Researcher: The target is a bacterial nucleotidyltransferase domain-containing protein: MNIEISKTEKAVEIIKEEIESKGLKVIKIILFGSRARGDAKEDSDWDLLVLVNKDIPLKIKKEILSNIYRKVAECEKESFEIVITSEKKFLENKNYIGTLSYEVDKEGILIWK

The starting antibody Fv is: VH: QVQLQQSRAELARPGASVKMSCKASGYTFTRYYTQWVKQRPGQALEWIGYINLFLGKIKNNQKFKDKATLTADKSSSTAYMQLSSLTSDDSAVYYCAREVVLDEYWGQGTTLTVSS VL: DIVLTQSPAILSVTPGDSVSLSCRASQSIDNSLHWYQQRSHESPRLLITYTSTLQSGIPSRFSGNGSGTDFTLNINSVETEDFGMYFCQQEWYYPYTFGGGTKLEIK

Computed backbone of the complex, before any changes:
Amino acid sequence: MNIEISKTEKAVEIIKEEIESKGLKVIKIILFGSRARGDAKEDSDWDLLVLVNKDIPLKIKKEILSNIYRKVAECEKESFEIVITSEKKFLENKNYIGTLSYEVDKEGILIWK
Amino acid sequence: QVQLQQSRAELARPGASVKMSCKASGYTFTRYYTQWVKQRPGQALEWIGYINLFLGKIKNNQKFKDKATLTADKSSSTAYMQLSSLTSDDSAVYYCAREVVLDEYWGQGTTLTVSS
Amino acid sequence: DIVLTQSPAILSVTPGDSVSLSCRASQSIDNSLHWYQQRSHESPRLLITYTSTLQSGIPSRFSGNGSGTDFTLNINSVETEDFGMYFCQQEWYYPYTFGGGTKLEIK
């Protein structure tokens, strides 16, 4: 299976910069959804789960995401869906069927660490 | 059933090279990083590096950059580590492991003995 | 490289005792400290990630705390299967490094 993950490189840089500017560490970035399954169409979103080392207050998470989406839109033609969660919350949820964490744990592709 | 099966124990002479293997099953090998770790008897673990076949990336501990060469074969789902210019300091158990957070799985280890 | 100093080197206890194992980093690693258990002739077993996150299948008598440079693994009411080696590991800076270990042994 060949996935054009080079199309995510600029978004990954932006994600790391914005999160780390808030004193957090990006642990992993995981591709999921149709692009990870191999059934994506040309216009399908790139679904990225970003694991961070600590829980993020909701206000800070919203600020980070707003900045990421703005900067990605300025320099990328690809459509991205970005979810940020802590490693702790990921582990708490990954065994519950129907959660995003469960789906990512089963079928995600680790694209940055 | 995630499983990492490592190659059998090795006996080697100083100056030689050995190549050990780590065969993966129960998961999509190319979607995860494989790490290598060294443990001398009674000593702490040392991180050697990792390889990610999907991204074509290799990262090595600088201490092992000229000692350990990490490769992999996608068709056989096998990671390899070659150790060169062996000395008695290379005598250790070597582990391969699949990444922390997405469930960490360890191979059973390969013992290398270097003796004159 | 980040040096992790574990103390004590050996900790002798009776089953049922509660213990704390120390890991000190040579510089701040925020919360990027993991704890491993290794029993004789076994591969390492991951217990706790990022200071305090208990891994799946690990008994709740294990817990961790700390930040920056000082970290602690706690074992509440030690059981016989808990004896063995305990290592800390940091993943804040490359290269990743491990502590020298604490041996938990029966008194």

Modeller: All structures and binding effects here are predictions, not measurements, and may be mistaken.

Researcher: With each chain numbered sequentially, H: for heavy, L: for light and no prefix for the target, what does H:V100G/L:Y96F do?

Modeller: Predicted binding is greatly improved, and this becomes the parent. The starting design cannot be placed reliably on the target, whereas now the backbone of H:G100, in CDR-H3, hydrogen-bonds to K28. L:F96, in CDR-L3, makes no lasting contact. Removing the branched valine may let the loop settle, but neither mutation is tested alone.

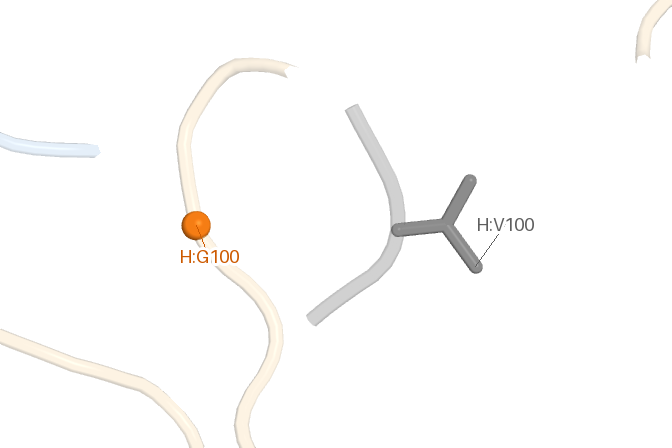
H:V100G, with the old binder overlaid on the new pose; close-ups show old side chains gray, new ones orange and target residues blue, though none is near enough here. The close-ups each come from a single predicted structure, whose polar contacts are dashed; the text follows the consensus of the predictions, so the two can differ.

Researcher: What about H:N52A/H:V101I/L:W92L?

Modeller: It comes out behind the parent in the prediction. In CDR-H3, H:I101 keeps valine's contacts with K28, I30 and F90 and adds G108. L:L92 still rests against K25, while H:A52 gives up a faint touch on L110. The cost may lie elsewhere: the H:E99–K28 and L:D30–K54 salt bridges disappear, as does the H:G100 hydrogen bond.

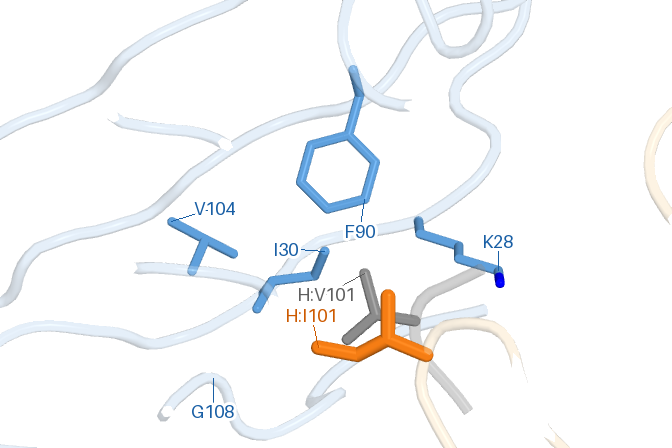
H:V101I with K28, I30, F90, V104 and G108.

Researcher: How does H:R31V/H:F54V fare?

Modeller: The modelled interaction gets weaker. In CDR-H1, H:V31 still meets I109 but cannot replace arginine's hydrogen bond to the A36 backbone. In CDR-H2, H:V54 keeps I5 and trades I109 for I111. The binder shifts, gaining an H:K57–E9 salt bridge but losing the H:E99–K28 bridge and the hold of H:L55 on I5 and I111.

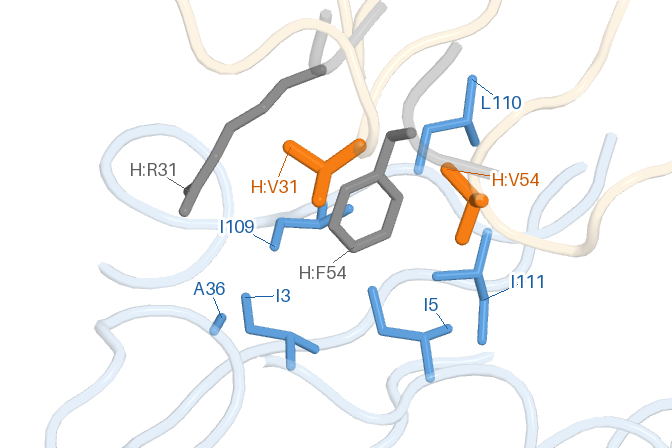
H:F54V and H:R31V near I5, A36, I109 and I111.

Researcher: And H:Y50L/H:F54K/L:F96L?

Modeller: Predicted binding is sharply reduced, with no reliable complex to inspect. In the parent, CDR-H2 sets H:Y50 against K113 and H:F54 against I5 and I109. A charged lysine probably suits those isoleucines poorly, though the other mutations may contribute.

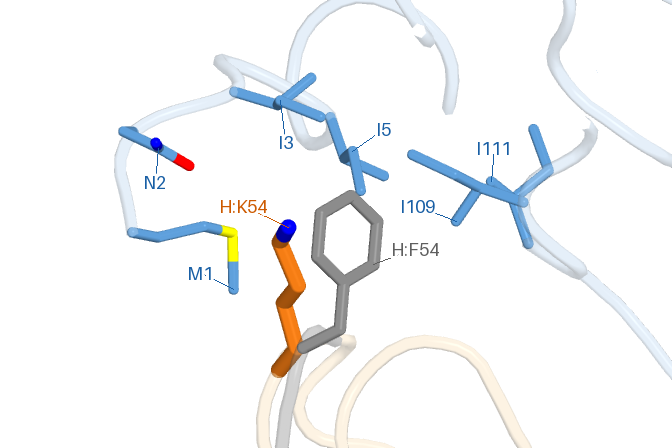
H:F54K with N2, I5, I109 and I111.

Researcher: What happens with H:G100E/L:N31L/L:Y50H?

Modeller: This step is predicted to be strongly deleterious, and the binder's placement becomes uncertain. Leucine cannot form the side-chain hydrogen bonds that L:N31 offers N53 from CDR-L1. Histidine shrinks the CDR-L2 ring lying against I27, N53 and E87, and glutamate may crowd the backbone's approach to K28. Any of these could be responsible.

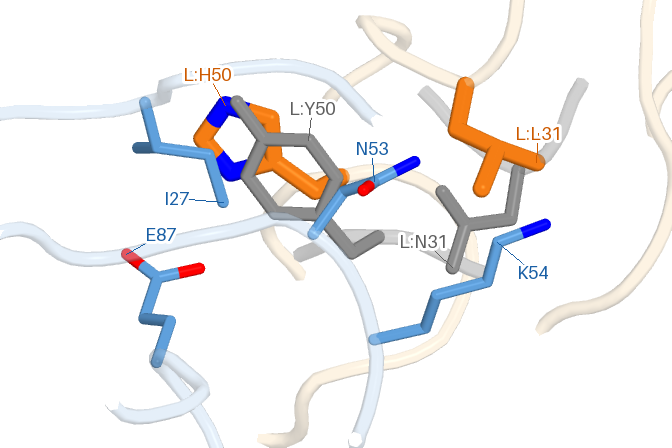
L:Y50H and L:N31L with I27, N53, K54 and E87.

Researcher: Where does H:Y50N/L:Q55L land?

Modeller: Far behind in the prediction. The short H:N50 loses tyrosine's contact with K113, and L:L55 loses a glancing one with L91. L:E91 and L:F96 pick up K113, but apparently not enough to offset the broken salt bridges to K28 and K54 and the lost bond from L:N31 to the N53 backbone.

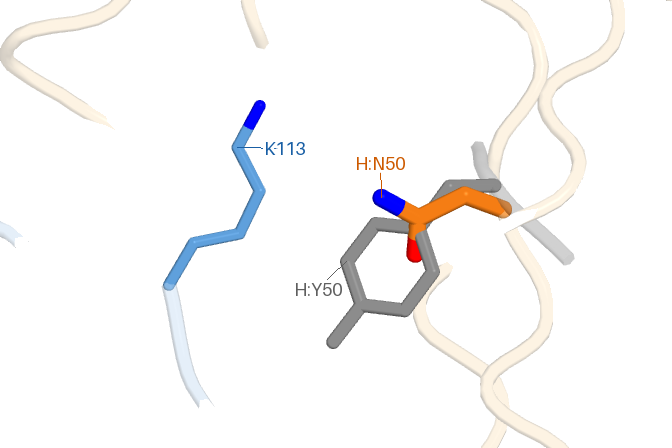
H:Y50N beside K113.

Researcher: What of H:Y50I/H:F54Y?

Modeller: Predicted binding is essentially unchanged, so the parent stays. H:I50 only grazes K113, which gains a salt bridge from L:E91. H:Y54 keeps I5 and I109 and also reaches N2. Gains and losses may be cancelling.

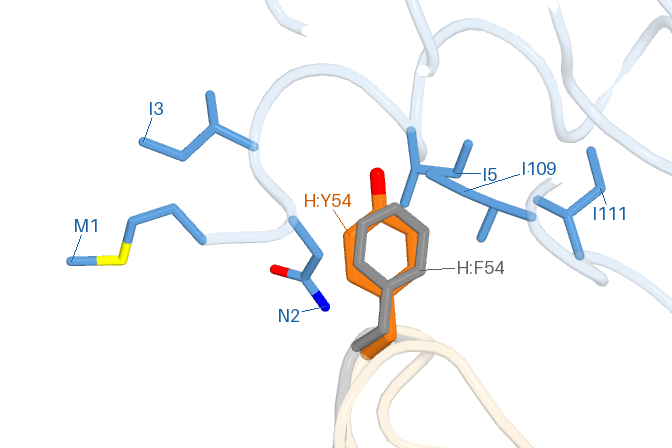
H:F54Y among N2, I5, I109 and I111.

Researcher: And H:R31F/H:L55W/L:T49N?

Modeller: The modelled interaction gets much weaker, and no dependable binding arrangement emerges. Phenylalanine cannot make arginine's hydrogen bond to A36, tryptophan may be too bulky where H:L55 fits against I5 and I111, and the framework mutation may disturb the L:T49–E87 hydrogen bond. Their effects cannot be separated.

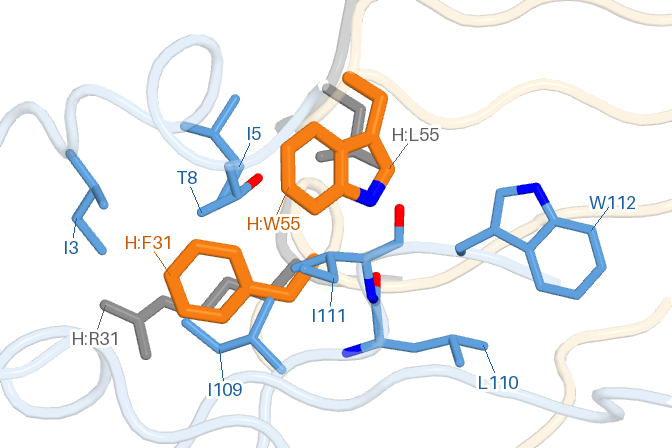
H:L55W and H:R31F overlaid on the parent's pose, with I5, I109, L110 and I111.

Researcher: What does H:V101S/L:S56P give?

Modeller: Predicted binding is reduced. H:S101 keeps I30 and the backbone bond to K28 but no longer reaches F90, suggesting that a small polar side chain leaves this hydrophobic spot underfilled. L:P56 loses only a marginal contact with L91, though proline could also alter its loop.

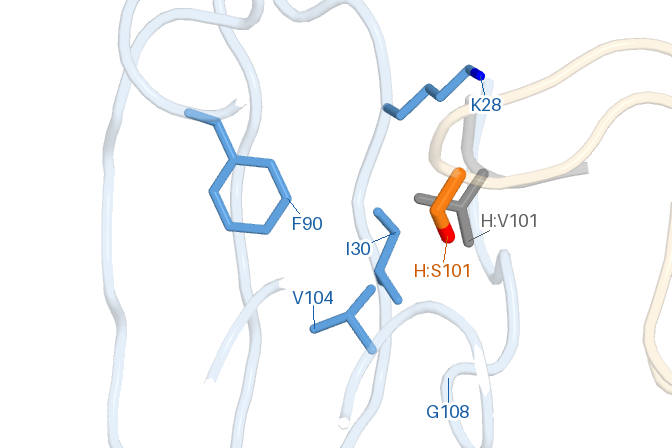
H:V101S with K28, I30, F90, V104 and G108.

Researcher: How about H:Y33F/H:F54M/H:V101D?

Modeller: It comes out far behind in the prediction, without a trustworthy pose. Aspartate brings a charge to where valine touches I30 and F90, and burying it would probably be costly. The step also removes the ring at H:54 and the hydroxyl of H:Y33, beside L110 and K113, so the cause may be shared.

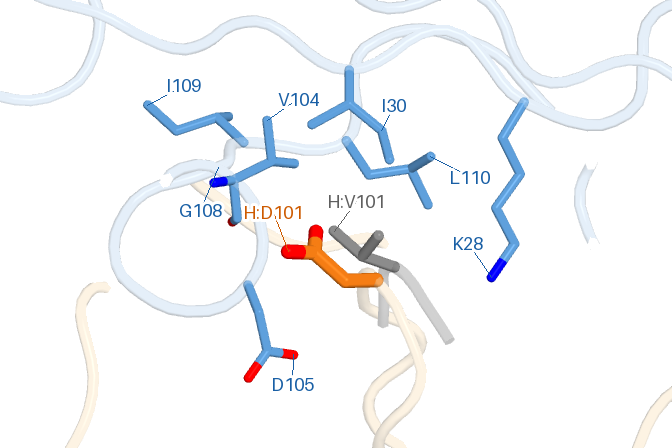
H:V101D near K28, I30, D105 and L110.

Researcher: And H:Y33L/H:K57T/H:V101F?

Modeller: The modelled interaction gets much stronger, making this the new parent. H:F101 gives up the backbone bond to K28 but keeps I30 and F90 and extends to D105, G108, I109 and L110. H:L33 retains L110 and K113, H:T57 drops a faint contact with W112, and H:R31 gains hydrogen bonds to the E107 and L110 backbones. The ring filling more of the site is a plausible explanation, although it is not isolated.

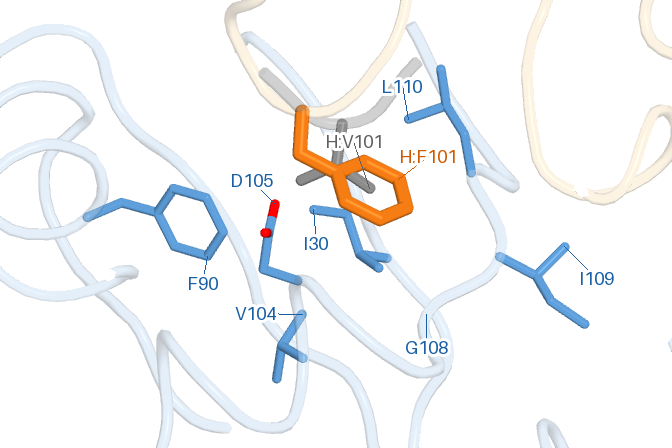
H:V101F with I30, F90, D105, G108, I109 and L110.

Researcher: What comes of H:L53P/H:F54Y?

Modeller: It is predicted to be beneficial, and both mutations carry forward. H:Y54 keeps its ring against I5, I109 and I111 and adds a hydrogen bond to N2, while H:R31 settles against G108. H:P53 has no persistent target contact but may shape CDR-H2. The earlier step containing H:F54Y is neutral in the prediction, so any benefit from tyrosine may depend on its surroundings.

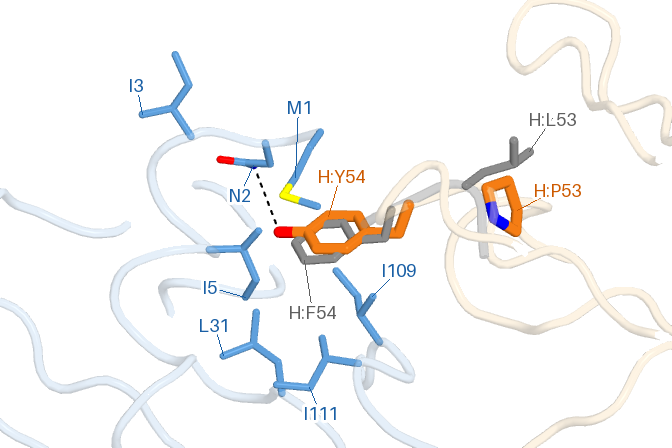
H:F54Y and H:L53P with N2, I5, L31, I109 and I111.

Researcher: How does H:F101I/L:T53H compare?

Modeller: Predicted binding is reduced. H:I101 regains the backbone bond to K28 and touches I30, F90 and V104, but loses D105 and the G108–L110 stretch. In CDR-L2, L:H53 exchanges threonine's hydrogen bond to E87 for contact with L91. Either loss could matter.

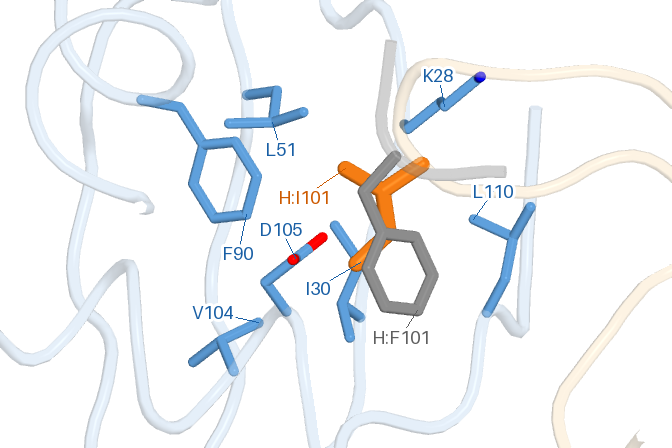
H:F101I with K28, I30, F90, V104, D105 and L110.

Researcher: And H:R31K/L:T53H?

Modeller: That pair is predicted to be deleterious. H:K31 keeps the charge and the backbone pairing with L110, and bonds to the K106 backbone, but loses arginine's contacts along E107, G108 and I109. The H:D103–K94 salt bridge also goes. Here L:H53 still bonds to E87, which hints that arginine's broad, flat head offers something charge alone does not.

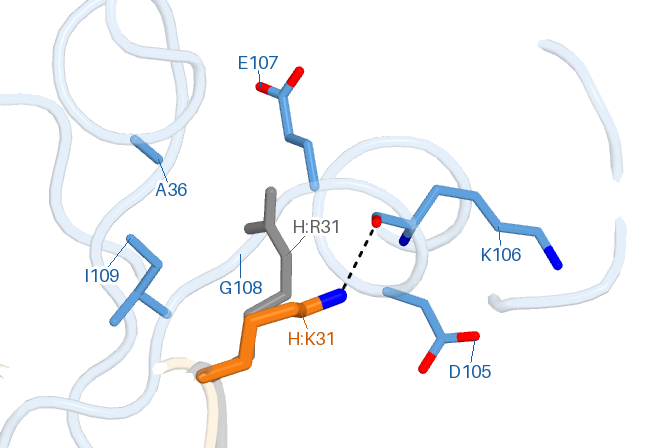
H:R31K near K106, E107, G108 and I109.

Researcher: What does H:F101I/L:W92L do?

Modeller: The modelled interaction gets weaker. Isoleucine again misses D105, I109 and L110, and H:R31 loses its bonds to G108 and L110. In CDR-L3, L:L92 stays against K25 but loses its backbone hydrogen bond there. The repeated pattern supports phenylalanine at H:101, although another mutation accompanies it each time.

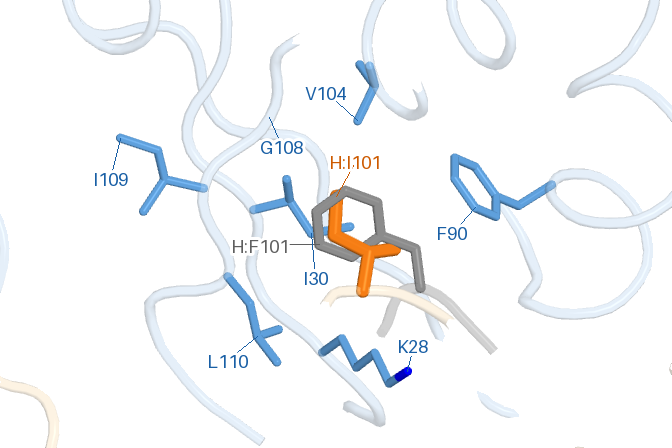
H:F101I with K28, I30, F90, G108, I109 and L110.

Researcher: What about H:Y54A/L:T53H?

Modeller: It comes out behind in the prediction. H:A54 merely brushes I5, losing N2, I109 and I111, and neighbouring H:L55 also lets go of I111. L:H53 keeps the E87 bond and adds K88. The missing ring is the likelier cause, but every step containing L:T53H falls behind, so histidine may carry its own cost.

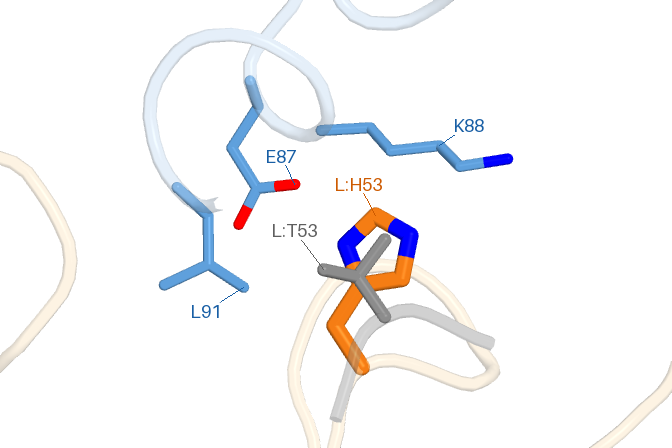
L:T53H with E87, K88 and L91.

Researcher: Which design is best overall?

Modeller: The current parent, far ahead of the start in the prediction. It carries H:Y33L/H:L53P/H:F54Y/H:K57T/H:V100G/H:V101F/L:Y96F: VH: QVQLQQSRAELARPGASVKMSCKASGYTFTRYLTQWVKQRPGQALEWIGYINPYLGTIKNNQKFKDKATLTADKSSSTAYMQLSSLTSDDSAVYYCAREGFLDEYWGQGTTLTVSS VL: DIVLTQSPAILSVTPGDSVSLSCRASQSIDNSLHWYQQRSHESPRLLITYTSTLQSGIPSRFSGNGSGTDFTLNINSVETEDFGMYFCQQEWYYPFTFGGGTKLEIK

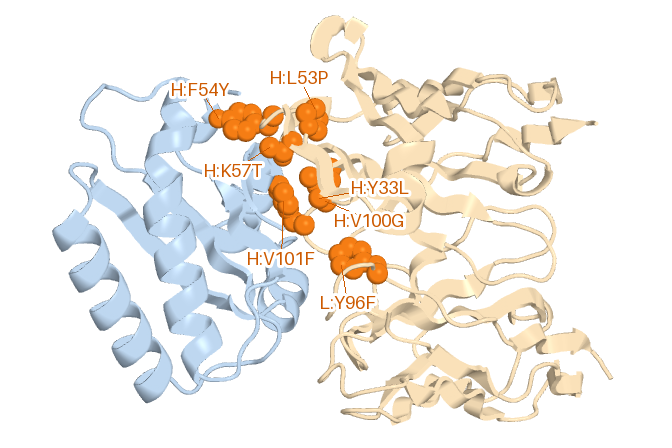
The final complex, with the target pale blue, the binder pale orange and side chains that differ from the start as orange spheres.

Researcher: What does this target want from a binder?

Modeller: The predictions favor hydrophobic coverage edged with polar contacts, though individual preferences are inferred from grouped mutations. In CDR-H3, that means phenylalanine at H:101 spanning I30, F90 and G108–L110, glycine at H:100 with its backbone near K28, and H:L102 against L51, F90 and L91. In CDR-H2, an aromatic H:54 and leucine at H:55 cover the I5, I109 and I111 patch, with tyrosine also bonding to N2. Arginine is favored at H:31 for engaging the target's backbone, while H:L33 and H:Y50 lie against K113.

Around these, the best model pairs acidic residues with lysines: H:E99 with K28 and K113, L:E91 with K113, H:D103 with K94 and L:D30 with K54. It keeps the small hydrogen-bonding L:N31 and L:T53 at N53 and E87, and the aromatic L:Y50 and L:W92 at I27 and K25.

The predictions argue against charged or small side chains at H:54 and H:101, extra bulk at H:55 or H:100, and combinations that gain a local contact while breaking the surrounding salt bridges and hydrogen bonds.